# Side-chain swaps in a minibinder against the arginine repressor

The surface covered by the starting binder on the arginine repressor from Eubacteriales had two main parts. One centered on a threonine-rich helix near the N-terminus, and the other lay further along the chain, where leucines, a serine-containing loop and acidic side chains met the binder. The binder was an 86-residue miniprotein that engaged this surface with three helices.

Target sequence: MGRTTRQTKILEIISKKDIETQEELVAELKKANFDVTQATVSRDIKELGLIKVLGESRKYKYALEKTGNSNISVKLTNLFRESVISIESANNLIVVKTLSGSANAAAVMVDKSGYGGVLGCIAGDDTFLIVCKNEEVVDKVLEKLHDIIR

Starting binder sequence: SAEEAQLAEEKKFVSDMTIVLMTQFRMLRELHKKGELNEKKFEEYKEDLKELKELAKERVKNKKLRESFIKSVDVMIQRGFDLLNQ

Backbone model:
């Protein structure tokens, strides 16, 4: 089993169980038939950007870093840049296509940025729509979104 | 309903795979910044991404969701190829 299958399993495990230590994560992976060392798991934790957070039982657990604990503007901007495939417009609408499962998260960046003249966003799984007051607003928002992608 | 719960579980799984997909590209981009990206590293990246396609075929029963994710993987393979050729 390869790196991406193992890393996906790690995310599944920590979402379902409170895992406090690397040794516990190694044990869970071995139960799932991954032949791993602590060194391999340590590298995966670093690559995925997992951090320890305080859980319900006053014990720490591994989790993905929350956007509220740092410069949220930078993290949202980076997420948008990484997940966006294409941006197109039609009249007063901007259609943003994203990686599968990323549309809602990418749309949060647009909502939080407070671009003038944007009436709102609606997201599906891999596409979200930005509703603008008029085409002049579309042009301004498109310029800002393209600057982020650069 | 049971159908809604299954779809929600599959969407969560796709979200996890997409995090892993973005992680692999981020690491490839870092190699490129260091001047360390070569054909061998790109082939390893491509094989890691192909593994995600196989995982989706095994774990994601909803056809539309599966095909959308597979397309996302292909986008990221192309982005990796573009980096290699810069």
């Amino acid at each position: 089993m390869g790196r991406t299958t193992r890393q996906t399993k790690i995310l599944e495990i920590i979402s379902k169980k409170d895992i406090e230590t690397q040794e516990e994560l190694v044990a869970e992976l071995k139960k799932a038939n991954f032949d791993v060392t602590q060194a391999t798991v340590s590298r995966d934790i670093k690559e995925l950007g997992l951090i320890k957070v305080l859980g319900e039982s006053r014990k720490y657990k591994y989790a993905l870093e929350k956007t509220g604990n740092s410069n949220i503007s930078v993290k949202l901007t980076n997420l948008f840049r990484e997940s966006v495939i294409s941006i197109e417009s039609a009249n007063n609408l901007i259609v943003v296509k994203t990686l599968s499962g990323s549309a809602n998260a990418a749309a949060v960046m647009v909502d939080k940025s407070g671009y003038g003249g944007v009436l709102g966003c609606i997201a599906g799984d891999d596409t979200f729509l930005i509703v603008c007051k008029n085409e002049e607003v579309v042009d301004k928002v498109l310029e800002k979104l393209h600057d982020i992608i650069r | 309903s049971a159908e809604e719960a299954q779809l929600a579980e599959e969407k969560k799984f796709v979200s996890d795979m997409t995090i892993v997909l973005m992680t692999q590209f981020r690491m490839l981009r870092e190699l490129h910044k260091k001047g360390e990206l070569n054909e061998k590293k790109f082939e390893e990246y491509k094989e890691d991404l192909k593994e995600l396609k196989e995982l989706a075929k095994e774990r994601v029963k909803n056809k539309k969701l599966r095909e959308s994710f597979i397309k996302s993987v292909d986008v990221m393979i192309q982005r990796g190829f573009d980096l290699l050729n810069q």

Every structure and every change in binding reported here was computed, and none was measured.

At the start, binder helix 1 spanned both parts of the site. Helix 2 lay against the target's N-terminal stretch, from Gly2 to Glu12, while helix 3 sat near target Glu82, Leu99 and Ser100. Each round applied one or more swaps to the incumbent, the best design up to that point.

## Round 1: Asp16Leu and Lys71Arg

Due to Asp16Leu and Lys71Arg, the predicted interaction was reinforced. On helix 1, Asp16 had rested against target Leu11, and the leucine kept that contact while also reaching target Glu12. It plausibly suited the nonpolar neighbor better and removed a negative charge near the acidic one. On helix 3, Lys71 had lacked a steady partner, and arginine only grazed target Asp126. The swaps were not tested separately, and both were carried forward.

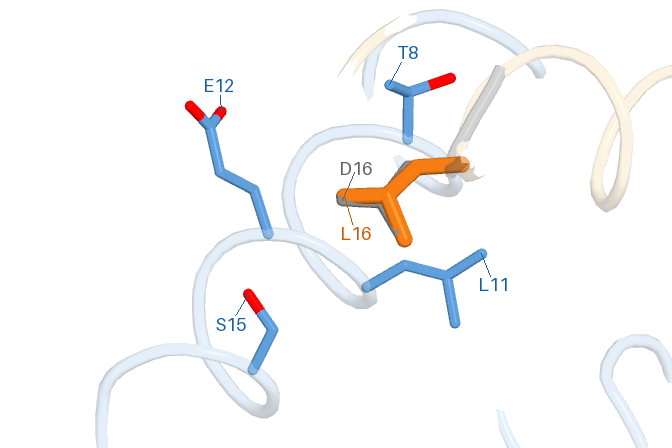
Asp16Leu beside target Thr8, Leu11, Glu12 and Ser15, with the old side chain in gray, the new one in orange and target residues in blue. The close-ups each come from a single predicted structure, whose polar contacts are dashed; a bond that most other predictions lack is treated as absent in the text.

## Round 2: Leu55Ile and Arg59Asn

Checked in silico, Leu55Ile with Arg59Asn looked like a downgrade. On helix 2, Leu55 had touched target Thr5 and Thr8, whereas isoleucine reached only Thr5. Asn59 escaped the like charge of target Lys9 but gave up the salt bridge to target Glu12. Binder Glu51 also lost its hydrogen bond to the backbone of target Thr4. Either swap could have been responsible, and neither was kept.

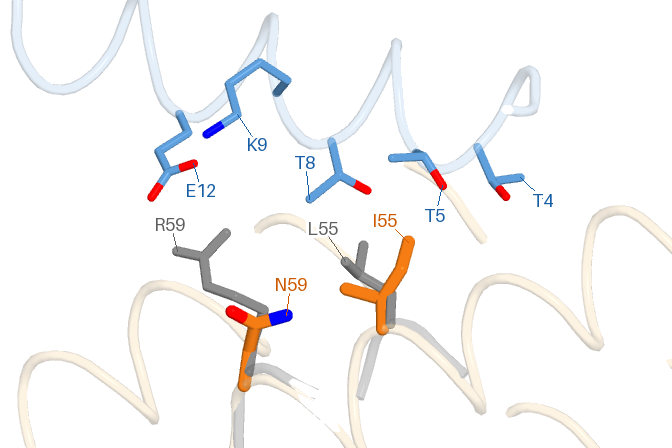
Leu55Ile and Arg59Asn with target Thr4, Thr5, Thr8, Lys9 and Glu12.

## Round 3: Met76Phe

With Met76Phe in place, the design was predicted to roughly match the incumbent as a binder. The ring on helix 3 retained methionine's contact with target Leu99 and added target Glu82 and Ser83. However, binder Val14 and Thr18 let go of target Ser100, so gains and losses may have cancelled. The incumbent stayed.

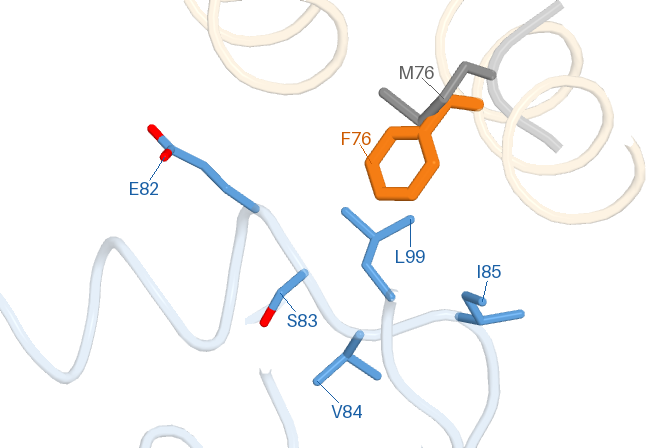
Met76Phe among target Glu82, Ser83, Val84, Ile85 and Leu99.

## Round 4: Leu16Phe

Once the binder acquired Leu16Phe, the modelled complex was about as stable as before. Phenylalanine covered target Leu11 and Glu12, as leucine had, and extended to target Ser15. Reaching a small polar residue apparently added little, and leucine was retained.

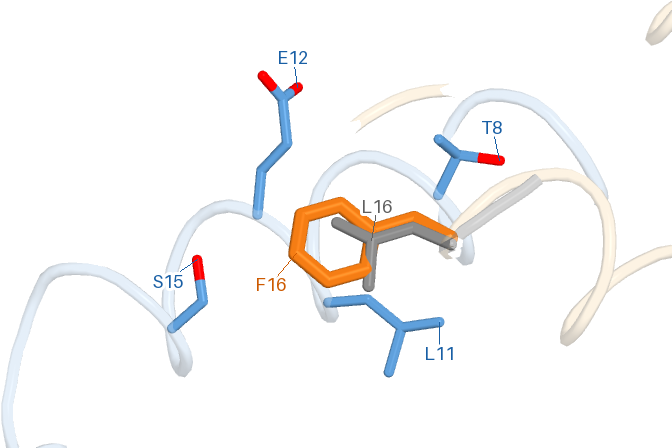
Leu16Phe with target Thr8, Leu11, Glu12 and Ser15.

## Round 5: Phe13Leu

After Phe13Leu, the predicted affinity was essentially the same. The smaller side chain on helix 1 stayed against target Glu12 but no longer reached target Thr8. This suggested that the aromatic ring was dispensable, although the swap was not adopted in this round.

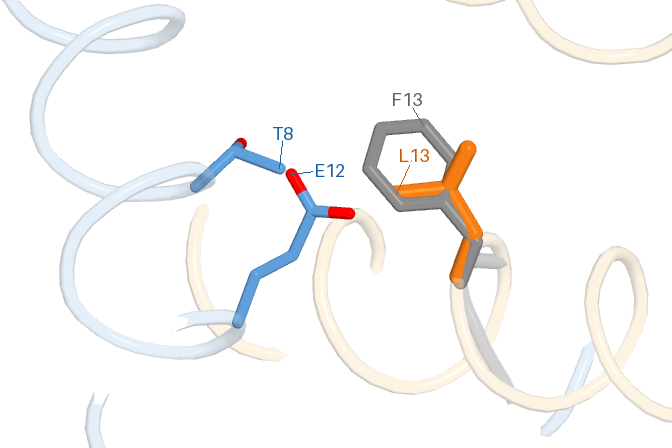
Phe13Leu next to target Thr8 and Glu12.

## Round 6: Gln24Leu and Phe69Met

Gln24Leu and Phe69Met together undermined the computed interaction. On helix 1, Gln24 had leaned on target Thr4 and hydrogen-bonded to target Gln7. Leucine, whose side chain cannot make such a bond, touched target Arg3 instead. On helix 3, Met69 preserved the contact with target Ser100. The lost hydrogen bond was a plausible cost, though the swaps were not isolated, and both were discarded.

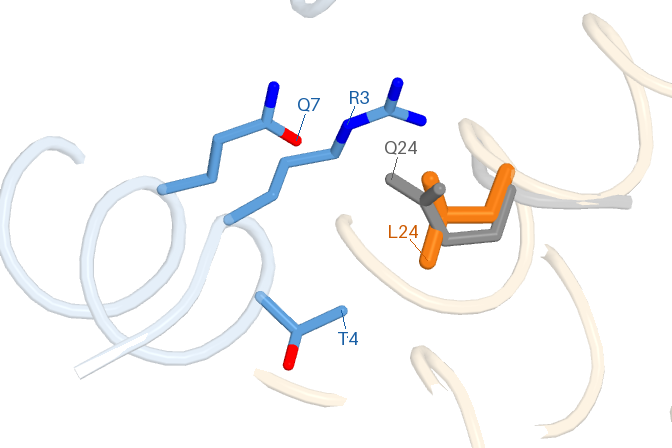
Gln24Leu with target Arg3, Thr4 and Gln7.

## Round 7: Gln24Lys and Ser68Glu

In silico, Gln24Lys with Ser68Glu came out as a step down. Lys24 formed a salt bridge with target Glu47, but it lost the bond to target Gln7 and brought a positive charge close to target Arg3. On helix 3, Glu68 replaced serine's hydrogen bond to target Asp126 with a meeting of negative charges. Repulsion at either site may have outweighed the new salt bridge, and the incumbent stood.

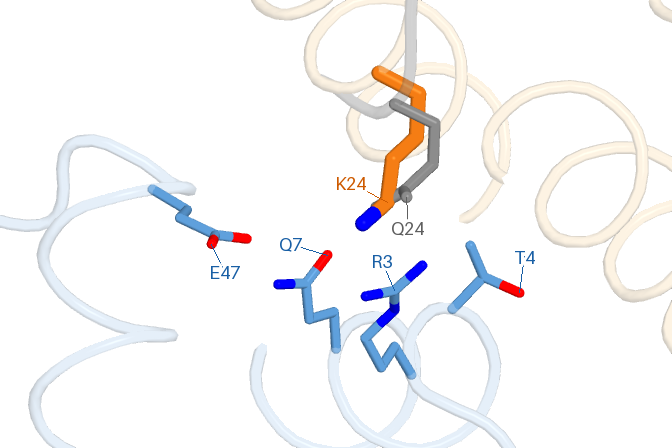
Gln24Lys with target Arg3, Thr4, Gln7 and Glu47.

## Round 8: Ser72Met

When Ser72Met went ahead, the new design was predicted to outperform the incumbent. On helix 3, Ser72 had touched target Leu99 and hydrogen-bonded to the backbone of target Ser100, which methionine merely brushed. The binder shifted on the target: its Asp48 settled against target Thr4, while its Val14 and Thr18 lost their contacts with the target's Leu99–Ser100 loop. These contacts did not explain the gain. Met72 was carried forward.

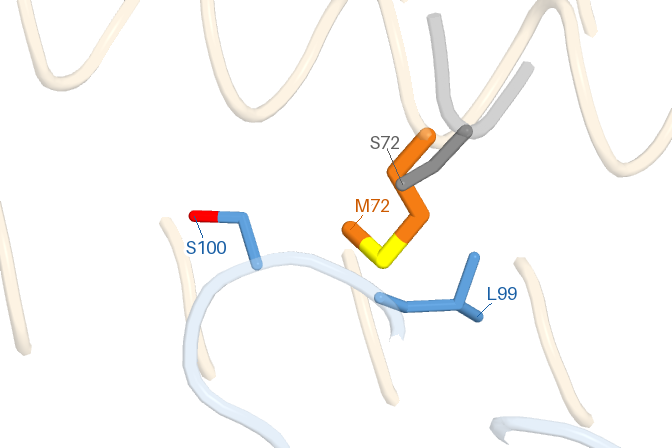
Ser72Met beside target Leu99 and Ser100.

## Round 9: Ser15Phe

Given Ser15Phe, the complex was expected to be about as stable as before. Ser15 on helix 1 had made no lasting contact, whereas phenylalanine reached target Leu76 and Val108. The pairing was chemically reasonable, and the contacts left its lack of benefit unexplained. Serine stayed.

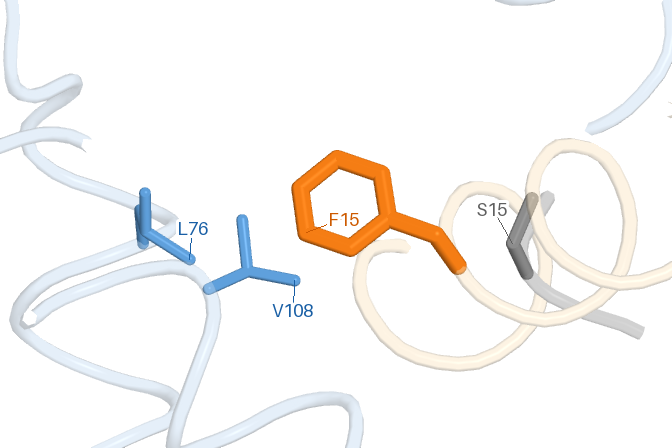
Ser15Phe with target Leu76 and Val108.

## Round 10: Lys12Glu, Phe13Leu and Met76Phe

After Lys12Glu, Phe13Leu and Met76Phe, the predicted affinity was higher. On helix 1, Lys12 had only skimmed target Ser15, and reversing its charge gave a salt bridge to target Lys112. Leu13 again kept target Glu12 and released target Thr8. Phe76 exchanged a faint contact with target Leu99 for a place against target Glu82.

The binder shifted again, bringing its Ile19 to target Leu76, its Met22 to target Asn78 and its Lys64 to the backbone of target Ala123. Phe13Leu and Met76Phe had each been neutral alone, which made the salt bridge an attractive explanation, but those tests had used an earlier incumbent in a different pose. All three swaps were carried forward.

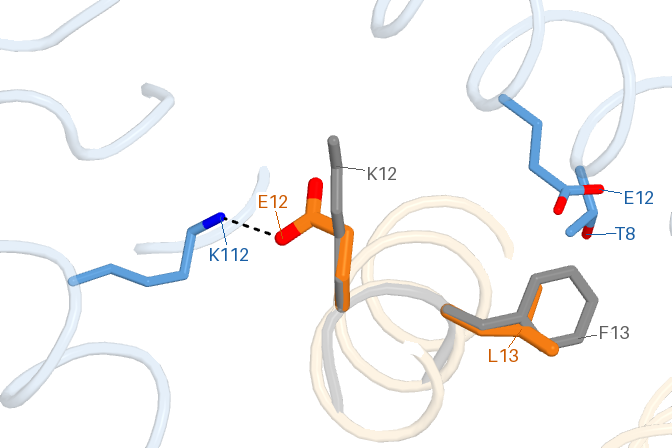
Phe13Leu and Lys12Glu with target Thr8, Glu12 and Lys112, the old binder superimposed on the new pose.

## Round 11: Leu16Phe and Met72Ser

Due to Leu16Phe and Met72Ser, the predicted interaction was severely undermined. In the incumbent's new pose, Met72 nestled against target Gly101, Ser102 and Ala105. Serine left that patch and made only glancing contact with target Ile85 and Leu99. Phe16 again added target Ser15, and binder Glu12 lost its bridge to target Lys112. Because Leu16Phe had been neutral earlier, losing methionine seemed the likelier cause, though this was unproven. Neither swap was kept.

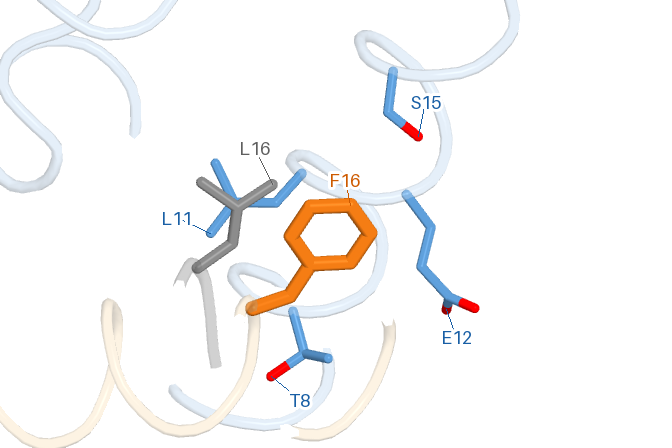
Leu16Phe alongside target Thr8, Leu11, Glu12 and Ser15.

## Round 12: Lys64Arg, Arg71Met and Met72Gln

Checked computationally, Lys64Arg, Arg71Met and Met72Gln looked like a major downgrade. Arg64 failed to keep lysine's hydrogen bond to the backbone of target Ala123. Arg71 had by now formed a salt bridge with target Asp125, which the uncharged Met71 traded for contact with target Gly101. Gln72 remained at target Ser102 and Ala105, even hydrogen-bonding to the serine, but put a polar amide where a nonpolar side chain had fitted. The cost could not be divided among these helix 3 swaps, and all were dropped.

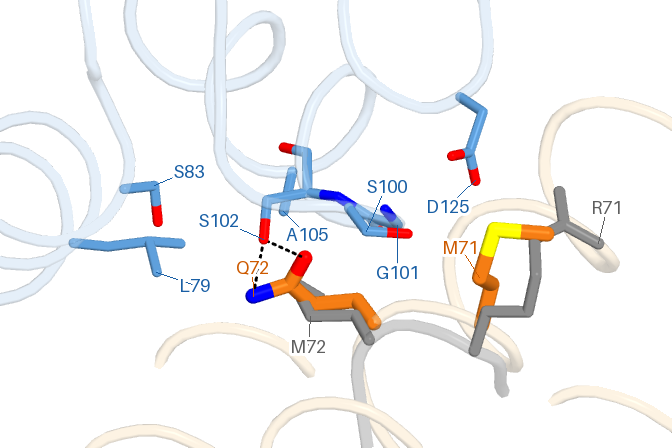
Met72Gln and Arg71Met with target residues including Gly101, Ser102, Ala105 and Asp125.

## Round 13: Leu55Gln and Ser68Thr

With Leu55Gln and Ser68Thr applied, the prediction left the incumbent the better binder by far. Gln55 hydrogen-bonded to target Thr4, Thr5 and Thr8, where leucine had offered nonpolar contact with the latter two. Thr68 lost both serine's bond to the backbone of target Gly101 and its contact with target Asn104. The pose moved, and the salt bridge to target Lys112 disappeared. The new hydrogen bonds may not have repaid these losses and the cost of stripping water from glutamine. Both swaps were rejected.

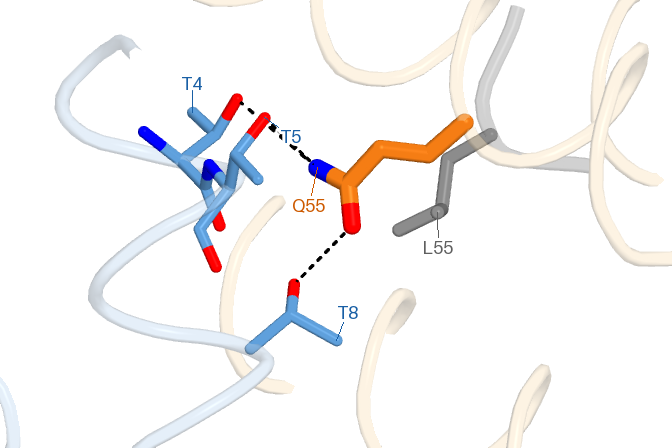
Leu55Gln facing target Thr4, Thr5 and Thr8.

## Round 14: Val20Ile

When the binder acquired Val20Ile, the computed stability of the complex hardly changed. Isoleucine on helix 1 kept valine's contacts with target Thr4, Gln7 and Thr8 and added target Leu11. Nearby, binder Gln24 lost its hydrogen bonds to target Arg3 and Gln7, perhaps offsetting the extra packing. Valine remained.

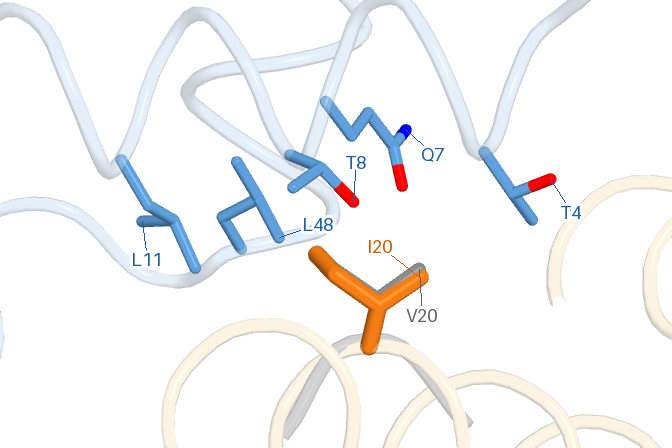
Val20Ile among target Thr4, Gln7, Thr8, Leu11 and Leu48.

## Round 15: Arg79Met

After Arg79Met, the predicted affinity was far lower. Arg79 on helix 3 had held target Glu82 through a salt bridge and a hydrogen bond to its backbone, whereas methionine found no steady partner. Binder Met22 also slipped off target Asn78 and Glu82. As a lone swap, this suggested that the arginine anchored the region and supported the neighboring packing. Arg79 was retained.

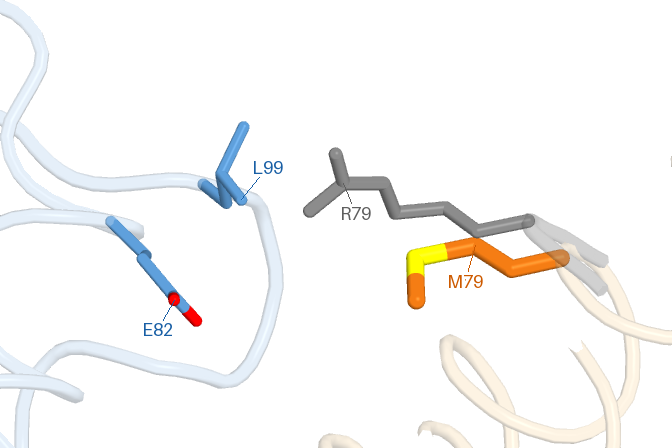
Arg79Met with target Glu82 and Leu99.

## Round 16: Lys40Glu, Arg71Lys and Met72Gln

Lys40Glu, Arg71Lys and Met72Gln greatly weakened the modelled interaction. Position 40 on helix 2 had no persistent target contact with either charge. Lys71 preserved the salt bridge to target Asp125 but not arginine's close packing against it. Gln72 only skirted target Gly101, Ser102, Ala105 and their neighbors. Glutamine at this position had now appeared in two large losses, which suggested a poor fit, although other swaps accompanied it each time. The incumbent was unchanged.

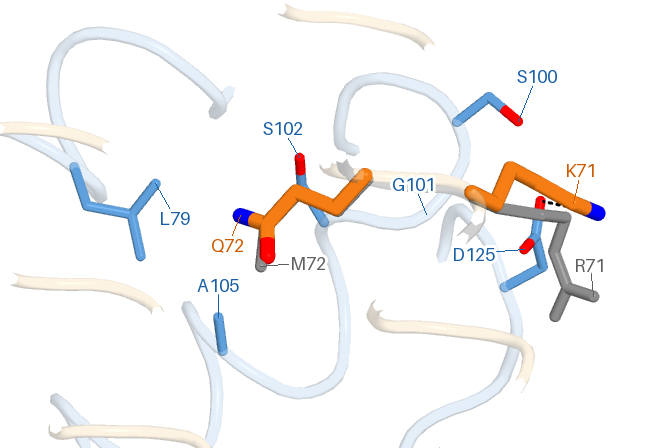
Met72Gln and Arg71Lys with target Leu79, Ser100, Gly101, Ser102, Ala105 and Asp125.

## Round 17: Met72Phe

Tested in silico, Met72Phe looked like a poorer binder. The ring lay against target Leu79 and abandoned target Gly101, Ser102 and Ala105. Binder Glu12 lost its bridge to target Lys112, and binder Ile19 parted from target Leu76. Nonpolar character alone seemed insufficient, and methionine's flexible chain probably fitted where a rigid ring could not. Methionine was kept.

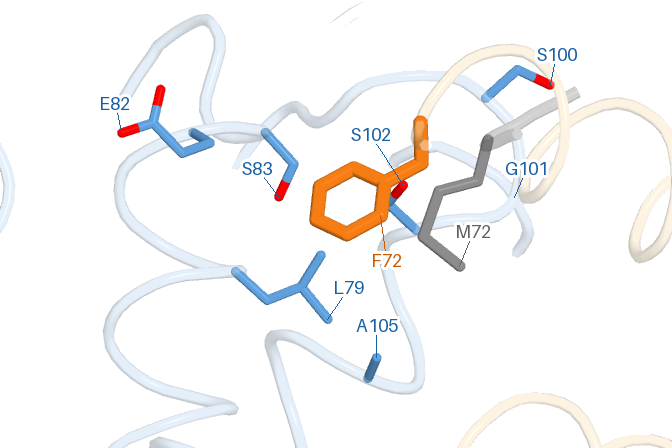
Met72Phe with target residues including Leu79, Gly101, Ser102 and Ala105.

## The design with Lys12Glu, Phe13Leu, Asp16Leu, Lys71Arg, Ser72Met and Met76Phe

The overall best was the incumbent from round 10, which also carried the swaps from rounds 1 and 8. It was predicted to bind far better than the starting design, and its interface was modelled with confidence.

Final binder sequence: SAEEAQLAEEKELVSLMTIVLMTQFRMLRELHKKGELNEKKFEEYKEDLKELKELAKERVKNKKLRESFIRMVDVFIQRGFDLLNQ

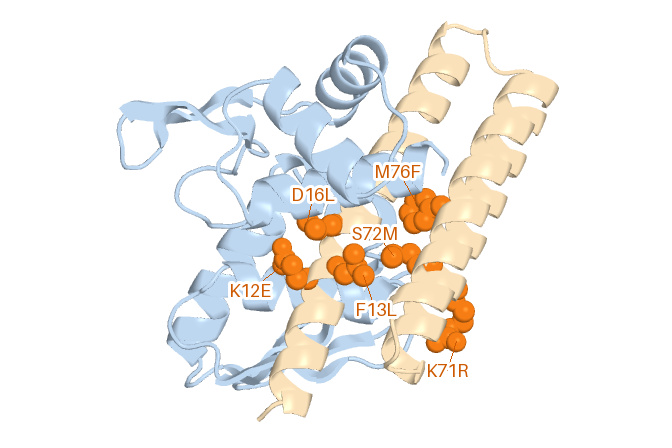
The whole final complex, with the target in pale blue, the binder in pale orange and the side chains that differ from the start as orange spheres.

At the target's N-terminal helix, the predictions favored nonpolar binder side chains flanked by polar partners. Leucine sufficed at binder position 16 against target Leu11, as did valine at position 20, and extra bulk at either brought no gain. Designs fared better with binder Leu55 on the threonines, Gln24 bonded to target Gln7 and Arg59 paired with target Glu12, though these were only changed in combinations.

On the other part of the site, single swaps gave the clearest support to arginine at binder position 79, holding target Glu82, and to flexible, nonpolar methionine at position 72, against target Gly101, Ser102 and Ala105. The favored design also paired binder Glu12 with target Lys112 and binder Arg71 with target Asp125.

The predictions argued against removing the charge at binder position 79, placing a small, polar or aromatic side chain at 72, or bringing like charges toward target Arg3 and Asp126. They also gave no reliable reward for added contacts, especially when established ones were lost elsewhere.